# Side-chain replacements in a nanobody against a Roseburia ubiquitin-like protein

The starting design was a 126-residue nanobody modelled against a ubiquitin-like domain-containing protein from Roseburia, possibly just one domain of it.

Target: MEEKVVVEFINDMKQTHVDLEIPLEITANDLVLALNEAYGLGMDTDNIFSCYLVAENPIAFLRGNKTLKEFGIRNGSYIIYRRA

Starting nanobody: QVQLQESGGGLVQAGGSLTLSCAVSGLTFSSSVMGWFRQAPGKEREFVAAILVNVGIMYYTDSVKGRFTISRDNAKNTVFLQMNSLKPEDTAVYYCAAGRFSSFGLDSPYDDYDYWGQGTQVTVSS

This is the structural model for those sequences.
Amino acid sequence: MEEKVVVEFINDMKQTHVDLEIPLEITANDLVLALNEAYGLGMDTDNIFSCYLVAENPIAFLRGNKTLKEFGIRNGSYIIYRRA
Amino acid sequence: QVQLQESGGGLVQAGGSLTLSCAVSGLTFSSSVMGWFRQAPGKEREFVAAILVNVGIMYYTDSVKGRFTISRDNAKNTVFLQMNSLKPEDTAVYYCAAGRFSSFGLDSPYDDYDYWGQGTQVTVSS
């Protein structure tokens, strides 16, 4: 049984947001790849370890092979795409 | 040849439940966006729910949040829509749709789906 949480995905570049239900067992890299493709964020995923999303509640840079559970992502977390 | 086959529609009383299934063949299921849409008589087809099959990220239209659940079974190439607490306004033909990952996002999926099923009727009596 997959453990899932509802988060708010915020695209600061387009000033948009959406509530998504996300499984906690996926990795930060899985999330980056999926959202980059689904929302056309424009990240260069050939260099995946340089790509990240910002989390709030808790504050984190979501990158790499740790799971979202390991980062402490929970119901009400924000996941934010922001370019430098 | 891509084929989407919906099943599970029918007549149910308000407050009841139904589960729709959509069996998919002829495409790579794990790399698909799967969606459910519905169309009531005289209305435009509207988005209900979508799932990114590979990662299981899901999105719902506001009117079904908390009542409907989209899910998938990767071993059976099947996506489901569990509909609870049904209301007469949920009466519609429900369509399964499949698309590739694209830049339109889960929250506006209706214009980029490549493949559609023939639909299954859901009727909710008052």
């Amino acid at each position: 049984m997959e453990e899932k949480v509802v988060v708010e995905f915020i695209n600061d570049m387009k000033q948009t947001h959406v509530d998504l239900e996300i499984p906690l067992e996926i990795t930060a890299n899985d999330l980056v790849l999926a959202l980059n493709e689904a929302y056309g964020l424009g990240m260069d995923t050939d260099n995946i370890f340089s790509c990240y999303l910002v989390a709030e509640n808790p504050i984190a840079f979501l990158r790499g092979n740790k799971t979202l559970k390991e980062f402490g992502i929970r119901n009400g977390s924000y996941i934010i795409y922001r370019r430098a | 040849q891509v084929q989407l086959q919906e099943s599970g529609g029918g007549l149910v009383q308000a407050g009841g439940s139904l589960t729709l299934s959509c069996a998919v063949s002829g495409l790579t299921f794990s790399s698909s966006v799967m969606g459910w849409f519905r169309q009531a008589p005289g209305k435009e087809r509207e988005f209900v729910a979508a799932i990114l099959v590979n990662v299981g990220i899901m999105y719902y239209t506001d009117s079904v949040k908390g009542r409907f659940t989209i899910s998938r079974d990767n071993a059976k190439n099947t996506v489901f829509l569990q509909m609870n607490s049904l209301k007469p306004e949920d009466t519609a033909v429900y369509y399964c749709a499949a698309g590739r990952f694209s830049s339109f996002g889960l929250d506006s999926p209706y214009d980029d789906y490549d493949y559609w099923g023939q639909g299954t009727q859901v009727t909710v009596s008052s």

Numbering runs sequentially along each chain, without an antibody scheme. All structures and binding outcomes here were estimated by computation, and none was measured.

The nanobody sat across a strand and a helix of the target. In CDR2, I57 packed against target L20 and I22, and Y59 against V18 and L20. Binder M58 lay on K4 and E21 and shared a backbone hydrogen bond with E21.

On the helix, binder V55 met A34, L52 met A38, and CDR3's F101 met E37, while G105 hydrogen-bonded to A38 through their backbones. Framework R72 formed a salt bridge with target E2 but also lay near the like-charged K4.

## Step 1: F101A

The predicted effect of F101A on binding, judged against the starting design, was a large improvement. Alanine still packed against target E37, so the difference lay elsewhere in CDR3. Binder G105 lost its hydrogen bond to A38, and F104 settled against target L20, A38 and Y39. Removing the ring at 101 may, in this setting, have let the loop present F104 to that hydrophobic patch. This became the running best.

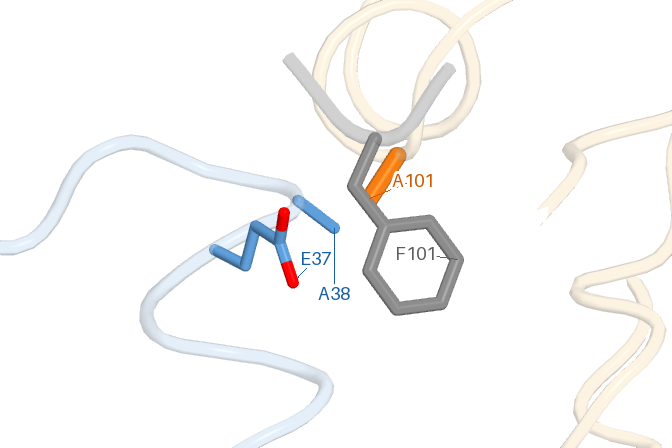
F101A beside target E37 and A38, with the old side chain gray, the new one orange and target residues blue, as in all the close-ups. Only one of the repeated predictions is pictured each time, with dashes for its possible hydrogen bonds; some don't hold up in repeat predictions, and the text doesn't count them.

## Step 2: F104L

Set against the running best, F104L was far inferior in predicted binding. Leucine only grazed target A38 and Y39 and lost L20. Being hydrophobic was apparently not enough without the reach and flat face of the ring. F104 stayed.

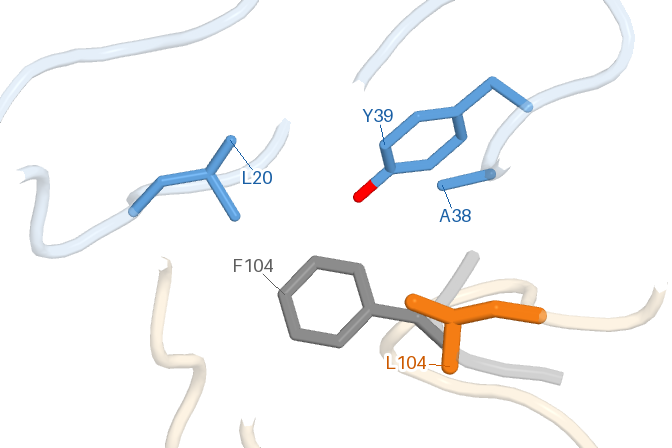
F104L with target L20, A38 and Y39.

## Step 3: I57K

For I57K, expected binding was much weaker than the running best's. Isoleucine had packed against target L20 and I22, whereas the variant could not be placed reliably at all. Burying a charge among those aliphatic side chains would be costly, which is the likely cause. I57 was retained.

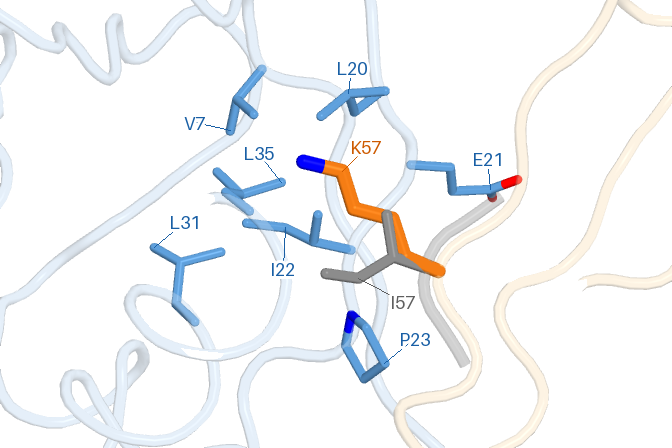
I57K laid onto the earlier design's pose, with target V7, L20, E21, I22, P23, L31 and L35.

## Step 4: V55A+Y59W

With V55A+Y59W, predicted affinity fell steeply. Valine had touched target A34, and tyrosine had covered V18 and L20, but the variant had no dependable binding orientation. Lost packing at 55 or excess bulk at 59 could each be responsible. Neither replacement was kept.

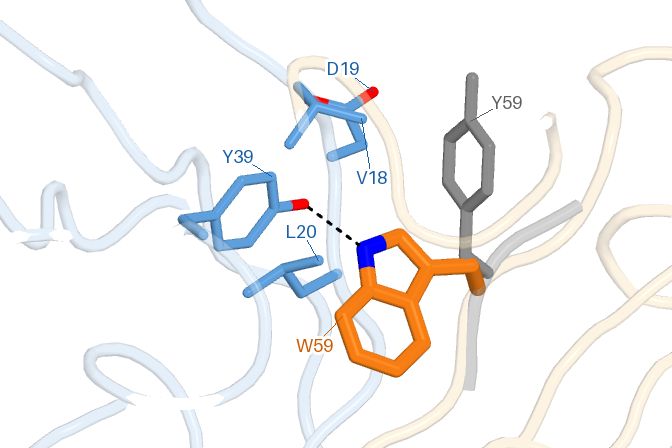
Y59W with target V18, D19, L20 and Y39.

## Step 5: S31R+M58A

The computed effect of S31R+M58A on binding was an improvement over the running best. Position 31, in CDR1, made no lasting target contact as either serine or arginine. Alanine at 58 gave up methionine's packing on target K4 and E21 but kept the backbone bond to E21, and framework Y60 now packed against that glutamate.

A shorter side chain may have made room for Y60, although the two replacements were not separated. Both entered the running best.

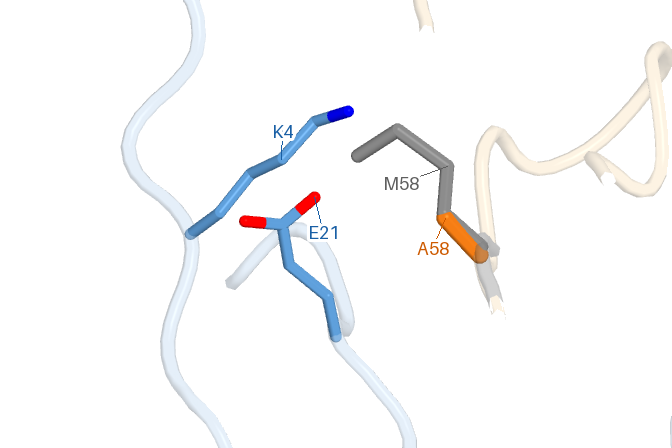
M58A with target K4 and E21.

## Step 6: Y59E

Y59E was essentially indistinguishable from the running best in predicted binding. Glutamate kept the contact with target V18 and lost the one with L20. Binder I57 and F104 also covered L20, which may have made the tyrosine's share dispensable. With no gain, Y59 stayed.

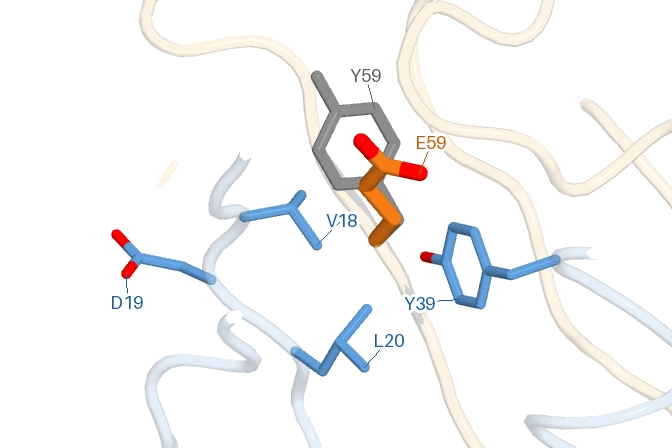
Y59E with target V18, D19, L20 and Y39.

## Step 7: F104W

For F104W, binding was expected to be weaker than the running best's. Tryptophan still packed against target A38 and Y39 and added a hydrogen bond to Y39, but it lost L20. As with leucine, the failure to span strand and helix seems to have mattered, and the new bond did not compensate. The replacement was dropped.

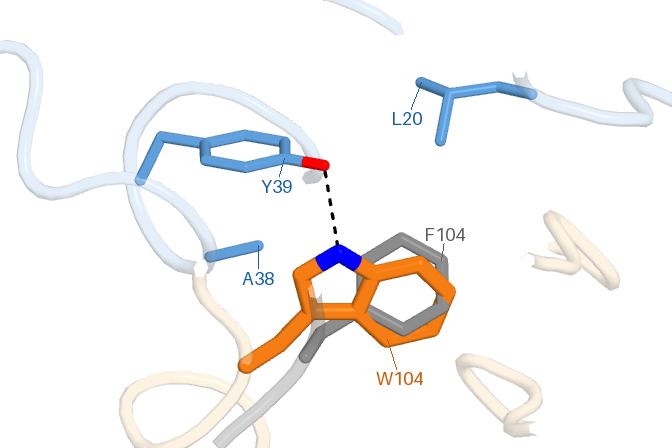
F104W with target L20, A38 and Y39.

## Step 8: L52M+G105K

Where L52M+G105K was made, modelled affinity was preserved. Methionine packed on target A34 in place of leucine's A38, one helical turn away. Glycine at 105 had only brushed Y39, and lysine found no stable partner. Binder G56 also gained a backbone hydrogen bond to target K4.

Trading one nonpolar contact for another fits a neutral result, though opposing effects could have cancelled. The pair was not carried forward.

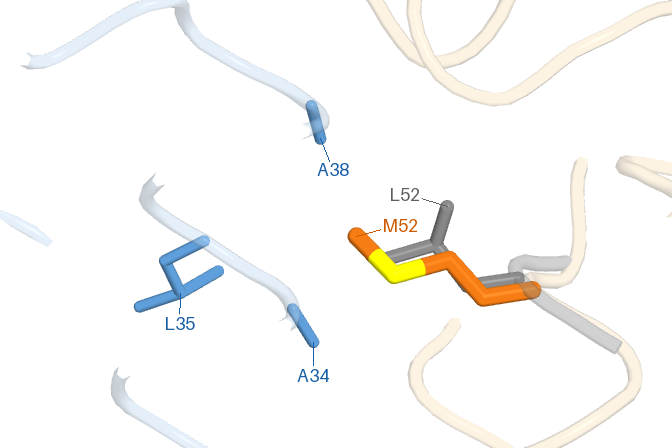
L52M with target A34, L35 and A38.

## Step 9: L52D

The predicted effect of L52D was a large reduction in binding relative to the running best. Leucine's packing on target A38 disappeared, and aspartate scarcely reached A34. Alanines offer a carboxylate nothing in return for the water it sheds. Binder G105 regained its backbone bond to A38, but L52 remained the choice.

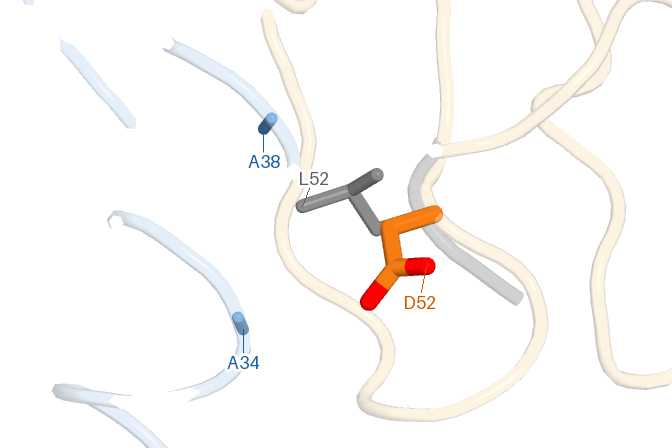
L52D with target A34 and A38.

## Step 10: G56M+F104T

Compared with the running best, G56M+F104T was inferior in computed binding. Glycine had lightly touched target K4, E21 and P23, and methionine merely added an equally faint contact with E2. Threonine surrendered the ring's packing on L20, A38 and Y39, only skimming A38. Binder L52 gained contact with A34, while R72 lost its salt bridge to E2.

Losing F104 is a plausible cause, but the loss was milder than with F104L, which the contacts did not explain. Both replacements were discarded.

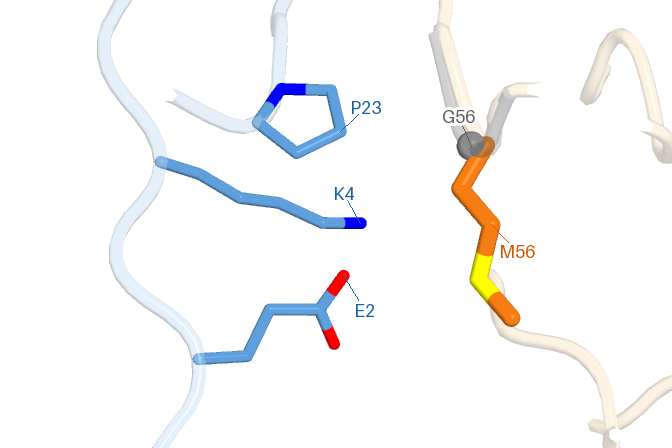
G56M with target E2, K4 and P23.

## Step 11: A101F

For A101F, expected binding was on par with the running best's. The restored ring packed against target A34 and A38 as well as E37, and this time F104 kept its contacts. The large gain of the first step therefore seems to have depended on context, since the design now also carried S31R+M58A. A101 was retained.

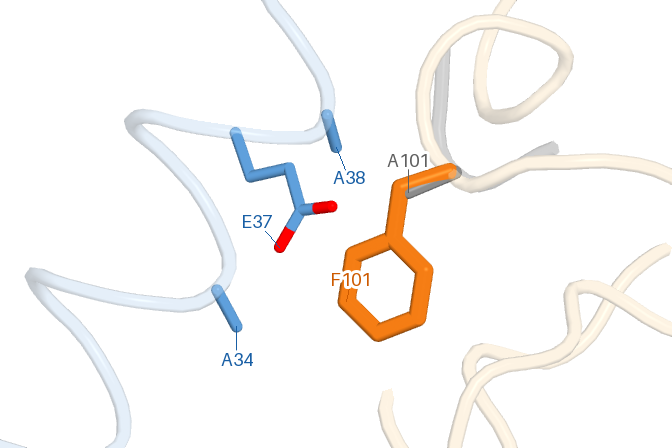
A101F with target A34, E37 and A38.

## Step 12: G56A

With G56A, predicted affinity held steady. Like glycine, alanine only brushed target K4, E21 and P23, and it added a slight touch on E2. There appeared to be room for a methyl group but little for it to grip. G56 stayed.

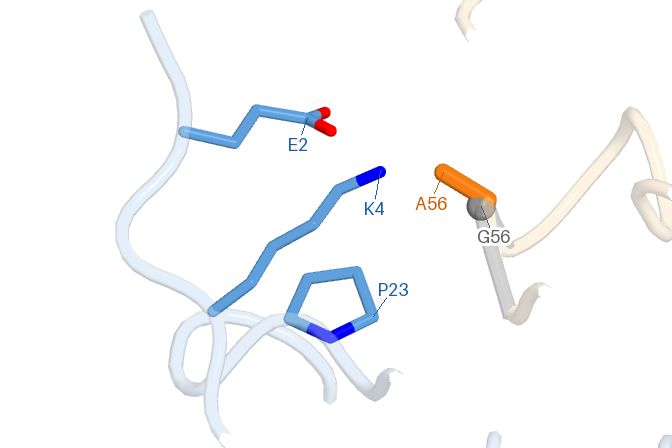
G56A with target E2, K4 and P23.

## Step 13: L52Q

Judged against the running best, the computed effect of L52Q was a reduction in binding. Glutamine left target A38, packed on A34 and hydrogen-bonded to its backbone. That bond and the lack of charge may explain why it cost less than aspartate, but a polar group still seemed a poor match for these alanines. It was not kept.

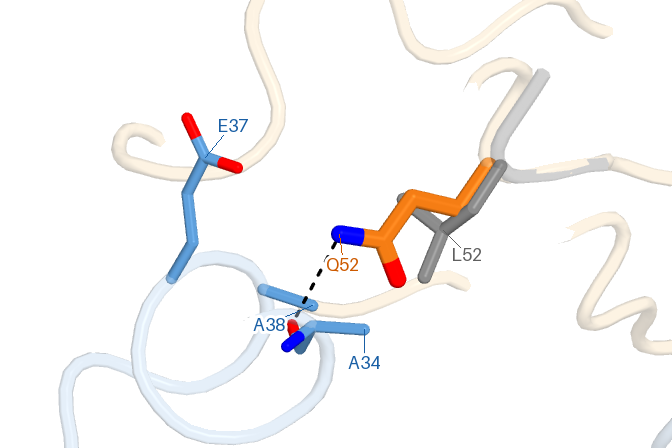
L52Q with target A34, E37 and A38.

## Step 14: A58L

A58L proved inferior to the running best in predicted binding. Leucine kept the backbone bond to target E21 and added packing on K4 and E21, while binder G56 gained a backbone bond to K4.

However, Y60 lost both its packing and the hydrogen bond it made to E21 in the running best. Binder V55 also lost a contact it had with target I26, and R72 again approached the like-charged K4. The larger side chain seems to have displaced better interactions than it supplied, so A58 stayed.

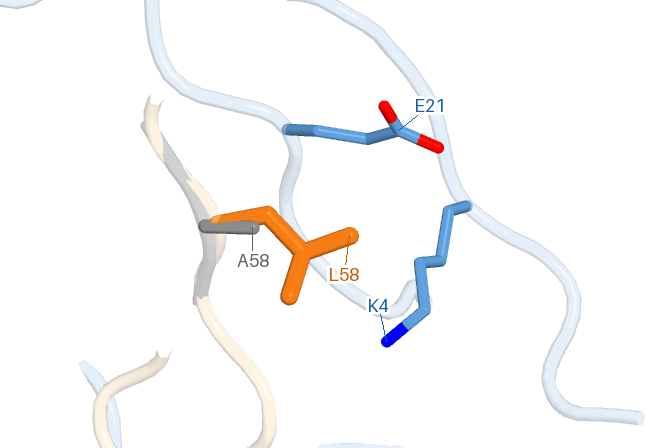
A58L with target K4 and E21.

## Step 15: A58T+A101F

For A58T+A101F, binding was expected to be far weaker than the running best's. Threonine kept the backbone bond to target E21, and phenylalanine, like alanine, packed on E37. Binder G56 gained the bond to K4, while Y60 lost its bond to E21.

Since A101F alone had been neutral, suspicion fell on the branched threonine, by itself or in combination. These modest contact changes did not account for so large a drop. The pair was rejected.

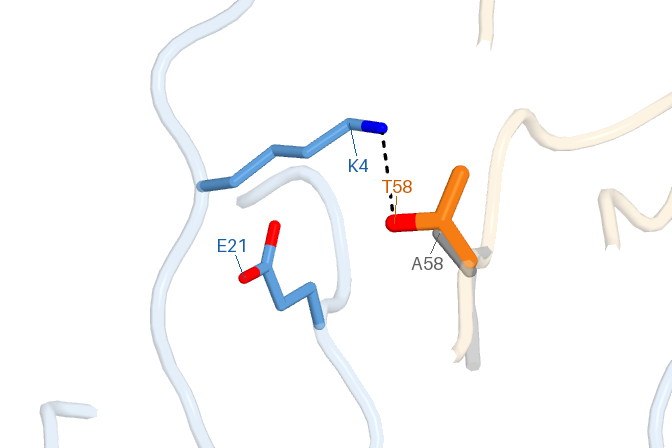
A58T with target K4 and E21.

## Step 16: L52E

Where L52E was made, modelled affinity dropped sharply. Glutamate lost leucine's contact with target A38 and hardly met A34. Binder I57 picked up L35, and G105 recovered its bond to A38, without rescuing the design. Both acids had now fared worse than glutamine, suggesting a penalty for negative charge beyond that for polarity. L52 stayed.

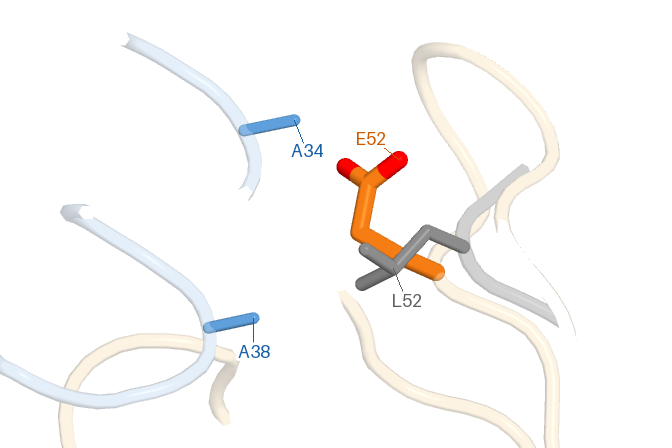
L52E with target A34 and A38.

## Step 17: A58K

The predicted effect of A58K was a reduction in binding from the running best. Lysine kept the backbone bond, packed on target E21 and formed a salt bridge with it, but also brought positive charge near K4. As with leucine, binder Y60 lost its hold on E21 and V55 lost I26. The salt bridge apparently could not repay those costs, and A58 was kept.

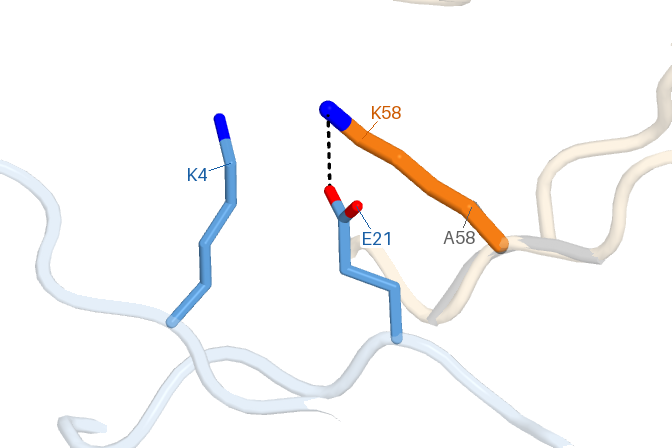
A58K with target K4 and E21.

## Step 18: V55G+I57P

Set against the running best, V55G+I57P was far inferior in computed binding. Valine had packed on target I26 and A34, and isoleucine on L20, I22 and I26, but the variant yielded no trustworthy pose. Glycine removes a side chain, and proline could distort the backbone next to the bond between A58 and target E21. Either might have sufficed, and neither was adopted.

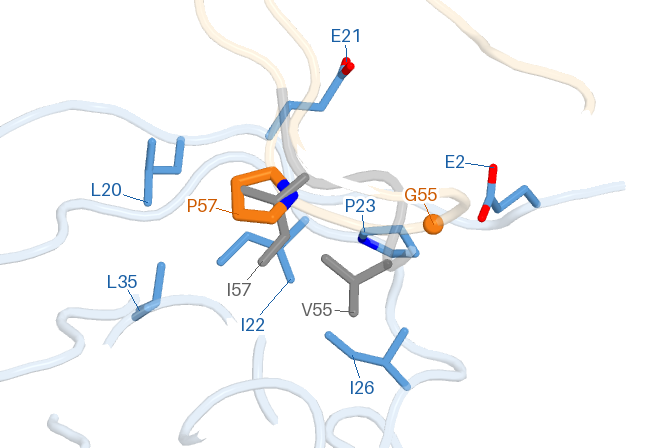
V55G+I57P laid onto the earlier design's pose, with target E2, L20, E21, I22, P23, I26 and L35.

## The final design

The best design overall was S31R+M58A+F101A, with a confidently modelled interface and predicted binding far better than the start's.

Final nanobody: QVQLQESGGGLVQAGGSLTLSCAVSGLTFSRSVMGWFRQAPGKEREFVAAILVNVGIAYYTDSVKGRFTISRDNAKNTVFLQMNSLKPEDTAVYYCAAGRASSFGLDSPYDDYDYWGQGTQVTVSS

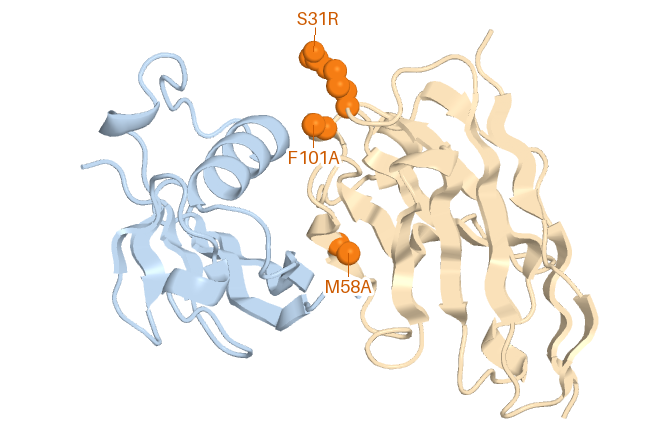
The whole final complex, with the target pale blue, the binder pale orange and side chains that differ from the start as orange spheres.

## What this target wants from a binder

The predictions favor hydrophobic coverage of the surface between the target's strand and helix. Binder F104 spanned L20, A38 and Y39, and neither leucine nor tryptophan matched it. I57 supplied aliphatic packing on L20, I22 and I26. Position 52 preferred a nonpolar side chain against the helix alanines, with methionine tolerated alongside G105K. V55 covered I26 and A34, though it was never tested alone.

Along the strand, the models favor a small residue at 58, keeping the backbone bond to target E21 while leaving that glutamate available to Y60. Framework K65 and R72 added salt bridges to target D19 and E2. Positions 56 and 59 each tolerated a replacement, and 101 accepted alanine or phenylalanine in the final background.

The predictions argue against lysine at 57, polar and especially acidic residues at 52, and side chains larger than alanine at 58. New hydrogen bonds or salt bridges did not pay when they came at the expense of existing packing.